# Designing a nanobody against a YopX domain protein

The target is a YopX domain-containing protein from Pedobacter kyungheensis. Its binding site spans strands and loops, mixing hydrophobic side chains with polar and charged ones.

Target sequence: MGMYNILKTEVQCAYCKNFFEGNIQFKFGDTWLYEYSIGDAIKWGGLDVGSSSYDKVKVYGLLEEDKCLICGLEIEYEYDIIVEKNIIKCVIPISSMDEYNSTDGNYHVL

Starting nanobody: QVQLVESGGRLVQTGGSLRLSCAASGDTFGITTMGWFRQAPGKEREFVAAITWSDDSTYYADSVAGRFTISRDNAKNTVALQMNSLKPEDTAIYYCAALKKLSPYRTRAYWGQGTQVTVSS

Predicted complex (target, then binder):
């Protein structure tokens, strides 16, 4: 299968500190390449990963862009996407992969 | 890195049939899935159909199940969408997409430029 969803949001380059519009891939919800923004509710009812019933979830995100769109340096950024009550709240640089072990690397119920 | 070219979109009458084709070229190693999405004016892009490279498993949106059939053509890097019993609601730009696995965790979607399908009453 291998489908995913896309979170479109500003991301910061750790080198030049500038922001650019990034595309963060994640596997949570109905995974038919839906595009989301911060504040959107996650869609369900298809090829679902996870559950809409979780109160707070940390979702693994991988930046699609492999270069900073401002300075051109090669990057490979990963994120914790925070979902509360089925709403995408924010994105933070990943702290650790360890919490994702029990869900095929896709999410962790908080 | 992967180029996708759709063809076959045109005007057809309600109840008619149409066959779309999509050819992938360039760096096609690692493609795992190809599929069709569509976007009507003023609406979000929606999934239509997909087929996996490994075992030819097929997937369909509920709105097209039983009317559309996705298949791989004889050429390895080509997929087709046979659309039967067309309705005005099927009017949209149809986009071909390919999913390419770049690493264990990274998959990237590549998109064609789209082909217009218009279903008249």
């Amino acid at each position: 299968m291998g489908m995913y969803n896309i979170l479109k949001t500003e991301v910061q380059c750790a080198y030049c500190k500038n922001f650019f519009e990034g595309n963060i891939q994640f596997k949570f919800g109905d995974t038919w390449l839906y595009e989301y923004s911060i504040g959107d509710a996650i869609k369900w009812g298809g090829l679902d990963v996870g559950s809409s019933s979780y109160d707070k979830v940390k979702v693994y995100g991988l930046l699609e862009e492999d270069k900073c769109l401002i300075c051109g340096l090669e990057i490979e950024y990963e994120y914790d996407i925070i979902v509360e009550k089925n709403i995408i709240k924010c994105v933070i640089p990943i702290s650790s992969m360890d919490e994702y072990n029990s869900t095929d690397g896709n999410y962790h119920v908080l | 890195q992967v180029q996708l070219v759709e063809s076959g979109g045109r005007l057809v009458q309600t109840g008619g049939s149409l066959r779309l084709s999509c050819a992938a070229s360039g760096d096609t190693f690692g493609i795992t899935t190809m599929g069709w999405f569509r976007q009507a004016p003023g609406k979000e892009r929606e999934f239509v159909a997909a087929i996996t490279w490994s075992d030819d498993s097929t997937y369909y949106a509920d709105s097209v199940a039983g009317r559309f059939t996705i298949s791989r053509d004889n050429a390895k890097n080509t997929v087709a969408l046979q659309m039967n019993s067309l309705k005005p609601e099927d009017t949209a730009i149809y986009y071909c997409a390919a999913l390419k696995k770049l690493s264990p965790y990274r998959t990237r979607a590549y998109w064609g430029q789209g082909t217009q399908v218009t279903v008249s009453s």

All structures and binding changes here are computed, not measured. Residues are numbered sequentially along each chain, without an antibody numbering scheme. Mutations are always in the nanobody, and each design is compared with the parent sequence, the best so far.

## Y105R

Tyr105, in CDR3, only grazes target Leu62. Does Y105R gain or lose affinity?

It gains predicted affinity and becomes the parent sequence. Arg105 hydrogen-bonds to target Tyr60 and forms salt bridges with Glu76 and Glu78. Its long, positive side chain seems well suited to this acidic patch.

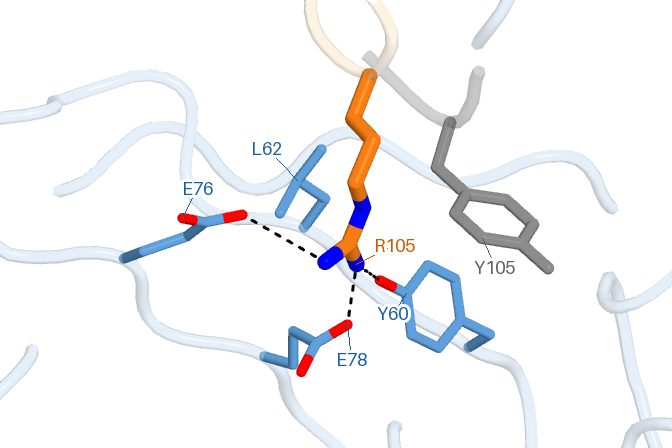
Y105R with target Tyr60, Leu62, Glu76 and Glu78; close-ups show the old side chain gray, the new one orange and target residues blue. Only one of the repeated predictions is pictured each time, with dashes for its possible hydrogen bonds; some don't hold up in repeat predictions, and the text doesn't count them.

## Y59R + T107A

CDR2's Tyr59 rests against target Met1 and Trp32 and hydrogen-bonds to Met1's backbone. The backbone of CDR3's Thr107 bonds to target Gln25. What does Y59R + T107A do to binding?

It greatly weakens predicted binding. Arg59 trades tyrosine's contacts for a hydrogen bond to target Gly46's backbone. Ala107 keeps the Gln25 bond and touches target Tyr4, but binder Arg106 loses its bonds to the backbone of target Leu63 and Glu64. Either mutation could be responsible.

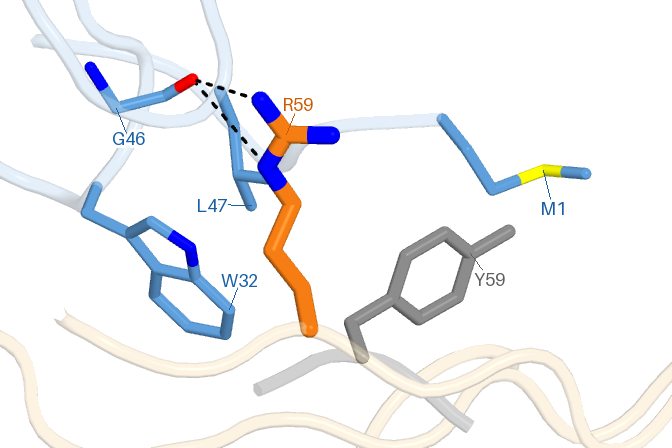
Y59R with target Met1, Trp32, Gly46 and Leu47.

## Y59M + R105P

Tyr59 covers target Met1 and Trp32, while Arg105 engages Tyr60, Glu76 and Glu78. Could Y59M + R105P weaken the interaction?

Yes, it is predicted to weaken it severely, and no reliable bound arrangement emerges. Methionine lacks tyrosine's ring, and proline is uncharged and constrains the loop, but their effects cannot be separated.

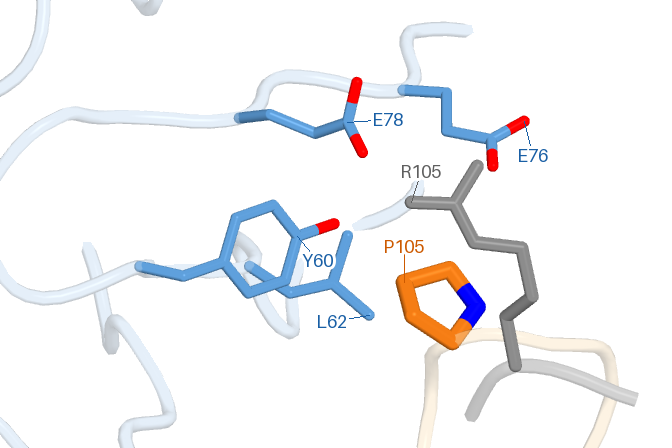
R105P, laid onto the parent's pose, with target Tyr60, Leu62, Glu76 and Glu78.

## R105F

Arg105 pairs with target Glu76 and Glu78 and bonds to Tyr60. Does R105F raise or lower affinity?

It lowers predicted affinity. Like the original tyrosine, Phe105 merely brushes target Leu62, suggesting that a ring cannot replace arginine's polar contacts. Binder Arg45 gains a salt bridge to target Glu35, apparently too little to compensate.

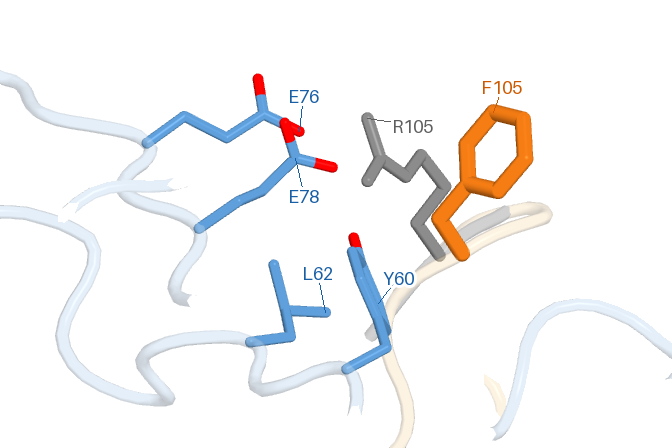
R105F with target Tyr60, Leu62, Glu76 and Glu78.

## R105D + R108T

Arg105 reaches the target's acidic patch, and Arg108, also in CDR3, leans on target Glu64. What does R105D + R108T do to binding?

It weakens modelled binding. Thr108 hydrogen-bonds to Glu64, while Asp105 scarcely reaches target Leu62. Losing the salt bridges is a plausible cause, though Thr108 may contribute.

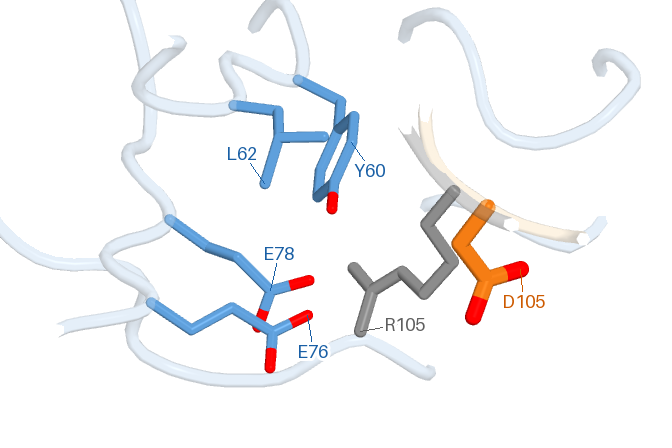
R105D with target Tyr60, Leu62, Glu76 and Glu78.

## L99Y + R105W

CDR3's Leu99 sits against target Met3 and Tyr4, and Arg105 bridges to Glu76 and Glu78. Could L99Y + R105W weaken the interaction?

Yes, predicted binding falls sharply, with no dependable pose. Tryptophan cannot form salt bridges and tyrosine may crowd position 99, but neither is tested alone.

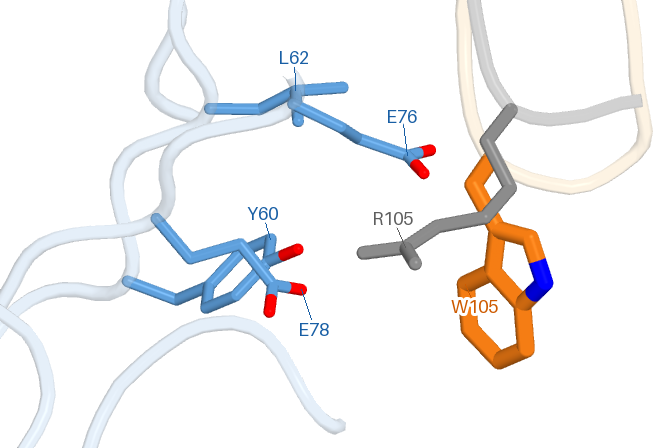
R105W with target Tyr60, Leu62, Glu76 and Glu78.

## R105N

Arg105 contacts target Tyr60, Glu76 and Glu78. Does the R105N variant gain or lose affinity?

It loses much of its predicted affinity, and its placement is uncertain. Asparagine is probably too short, and lacks the charge, to stand in for arginine. The contacts do not explain why it fares worse than phenylalanine or the aspartate-containing design.

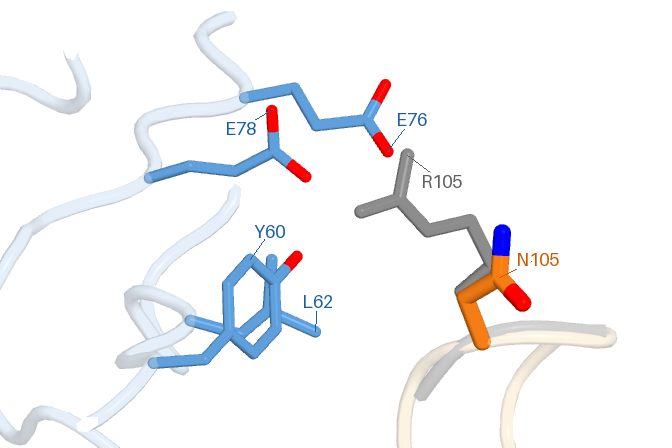
R105N with target Tyr60, Leu62, Glu76 and Glu78.

## T52R

Thr52, in CDR2, makes only glancing contact with target Met1. What does T52R do to binding?

Nothing notable; predicted binding holds steady, and the parent sequence stays. Arg52 finds no lasting partner on the target, so this position seems peripheral.

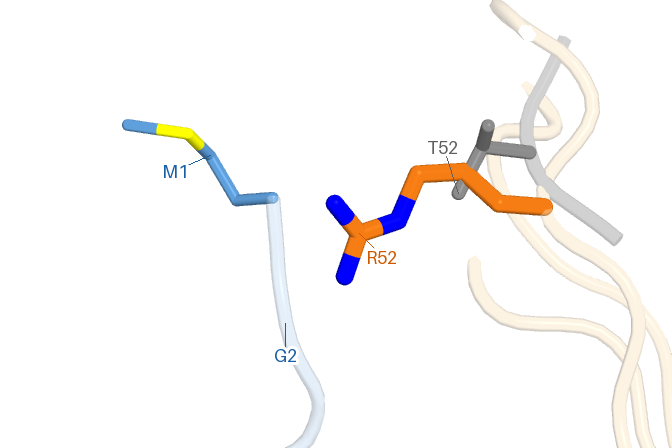
T52R with target Met1 and Gly2.

## Y59P + A109L

Tyr59 lies against target Met1 and Trp32. CDR3's Ala109 touches target Leu33, and its backbone bonds to Tyr4. Could Y59P + A109L weaken the interaction?

Yes, the predicted loss is large, and no trustworthy complex emerges. Proline may distort the backbone at 59, or leucine may overfill the space at 109.

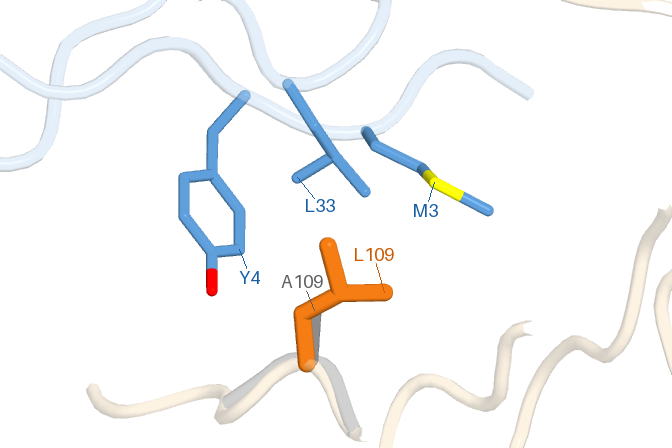
A109L, laid onto the parent's pose, with target Met3, Tyr4 and Leu33.

## T33F + R108K

Thr33, in CDR1, hardly reaches target Met3, and Arg108 rests on target Glu64. Does T33F + R108K gain or lose affinity?

It gains predicted affinity, and both mutations join Arg105 in the new parent sequence. Phe33 nestles against target Met1 and Met3, while Lys108 keeps the Glu64 contact. Flexible methionines make good partners for a ring, although this design alone cannot assign the credit.

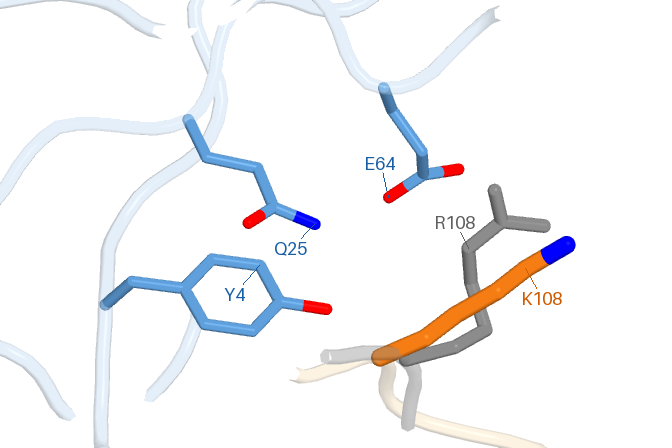
R108K with target Tyr4, Gln25 and Glu64.

## L99V + T107Y

Leu99 now contacts target Gly2, Met3 and Tyr4, and Thr107's backbone bonds to Gln25. What does L99V + T107Y do to binding?

Predicted binding barely changes, so the parent sequence stays. Val99 touches target Leu33 instead, while Tyr107 covers Gly2 and Tyr4 and keeps the Gln25 bond. Binder Lys108 gains a salt bridge to target Glu64, but binder Phe33 loses target Met1 and Ala109 loses Leu33. Gains and losses may cancel.

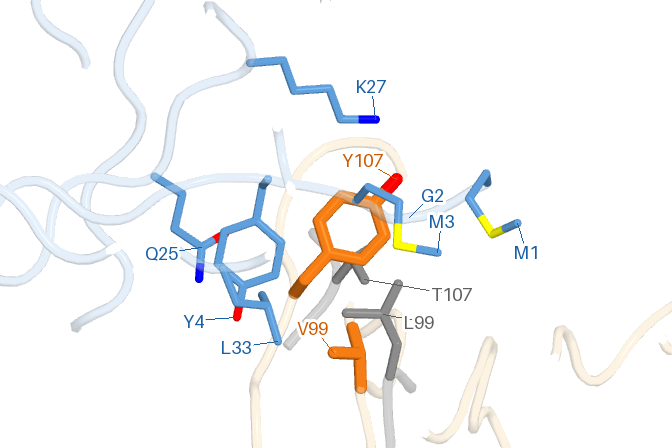
T107Y and L99V with target Met1, Gly2, Met3, Tyr4, Gln25, Lys27 and Leu33.

## T107Y

Thr107 holds target Gln25 through its backbone. Could T107Y alone weaken the interaction?

Yes, it weakens the modelled interaction greatly. Tyr107 keeps that bond and meets target Tyr4, and binder Lys108 again bridges to Glu64, but binder Leu99 loses target Gly2. Since tyrosine is tolerated alongside the smaller Val99, it may compete with Leu99 for room.

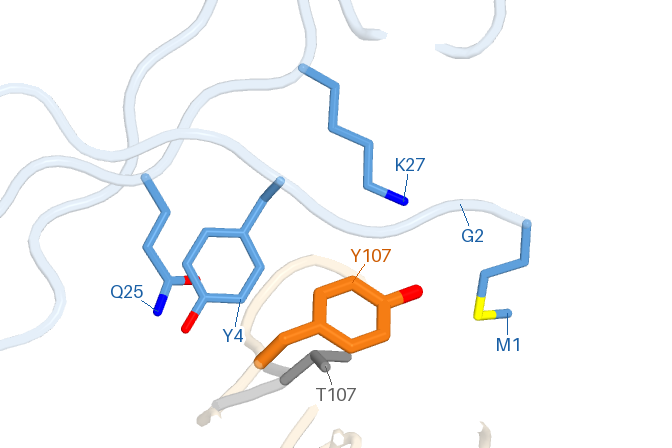
T107Y with target Met1, Gly2, Tyr4, Gln25 and Lys27.

## T107Y + K108R

Thr107 bonds to target Gln25, and Lys108 lies against Glu64. Does T107Y + K108R raise or lower affinity?

It lowers predicted affinity steeply. Tyr107 touches target Tyr4 and Lys27, and Arg108 adds a salt bridge and a hydrogen bond to Glu64. Yet binder Leu99 again loses target Gly2, consistent with crowding that these extra contacts cannot offset.

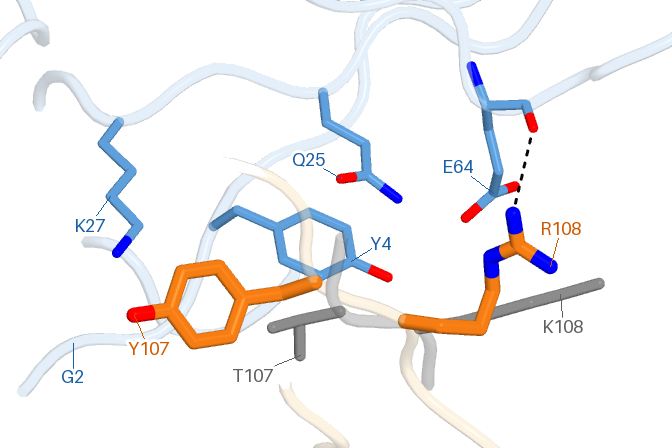
T107Y and K108R with target Gly2, Tyr4, Gln25, Lys27 and Glu64.

## K108R

Lys108 leans on target Glu64. What does K108R alone do to binding?

Predicted binding stays about level, and the parent sequence keeps lysine. Arg108 forms a salt bridge with Glu64 and bonds to its backbone, without evident benefit. Because either residue serves here, the earlier T33F + R108K gain most likely comes from Phe33.

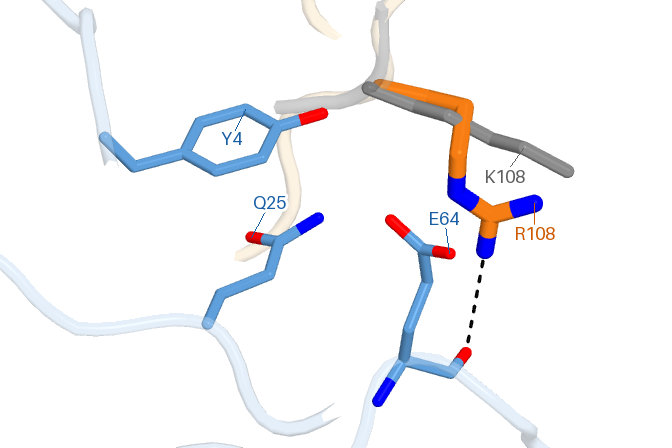
K108R with target Tyr4, Gln25 and Glu64.

## A50W

Ala50, in CDR2, sits against target Trp32. Could A50W weaken the interaction?

Yes, it is expected to weaken it greatly. Trp50 touches target Met1, Met3 and Trp32, but binder Phe33 loses its packing on Met1, and Tyr59 its packing on Met1 and Trp32. The bulky ring probably displaces well-placed neighbors.

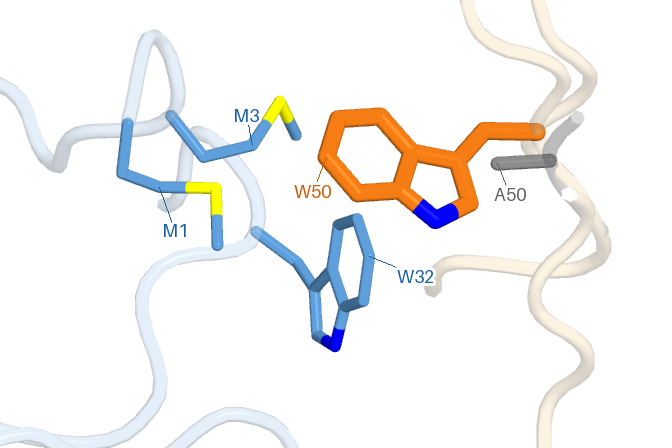
A50W with target Met1, Met3 and Trp32.

## F33G

Phe33 lies across target Met1 and Met3. Does F33G gain or lose affinity?

It suffers a large loss of predicted affinity. Gly33 only skims Met1, supporting the inference that the ring supplies valuable hydrophobic packing.

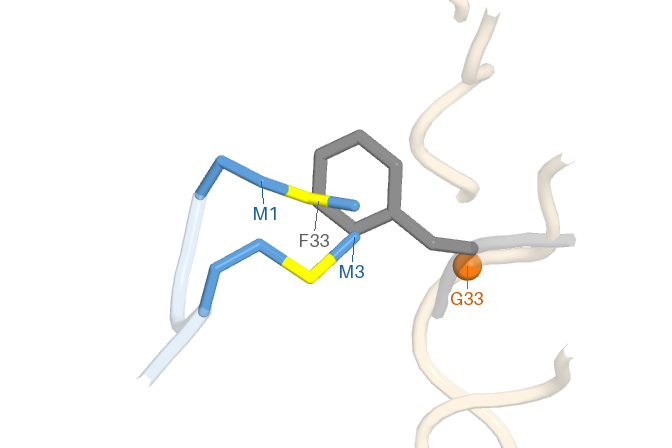
F33G with target Met1 and Met3.

## What this target wants from a binder

The best design carries T33F + Y105R + R108K. It is predicted to bind far better than the starting nanobody, with moderate confidence in the modelled interface.

Final nanobody: QVQLVESGGRLVQTGGSLRLSCAASGDTFGITFMGWFRQAPGKEREFVAAITWSDDSTYYADSVAGRFTISRDNAKNTVALQMNSLKPEDTAIYYCAALKKLSPRRTKAYWGQGTQVTVSS

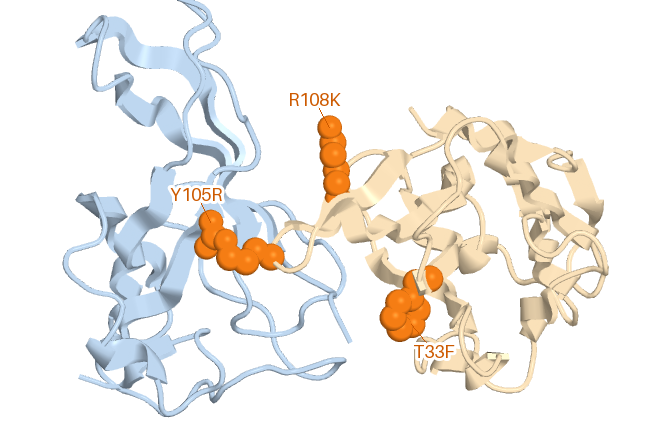
The final complex, with the target pale blue, the binder pale orange and side chains that differ from the start as orange spheres.

The predictions favor arginine at binder position 105, facing target Tyr60, Glu76 and Glu78, and an aromatic ring at 33, against target Met1 and Met3. They favor a small residue at 50 beside target Trp32. Tyr59 seems worth keeping, though it is only ever changed alongside another mutation. Lysine and arginine both suit 108, and 52 appears to matter little.

The binder's framework also carries the modelled interface, untested by mutation. Its Phe37, Phe47 and Trp111 surround target Trp32 and Leu33, while its Glu44 and Arg45 pair with target Lys43 and Glu35, respectively. In CDR3, positions 106, 107 and 109 add hydrogen bonds involving backbone atoms.

The predictions argue against giving up the long, positive side chain at 105, removing the ring at 33, placing tryptophan at 50, or combining Tyr107 with Leu99. New contacts appear to help little when they displace existing ones.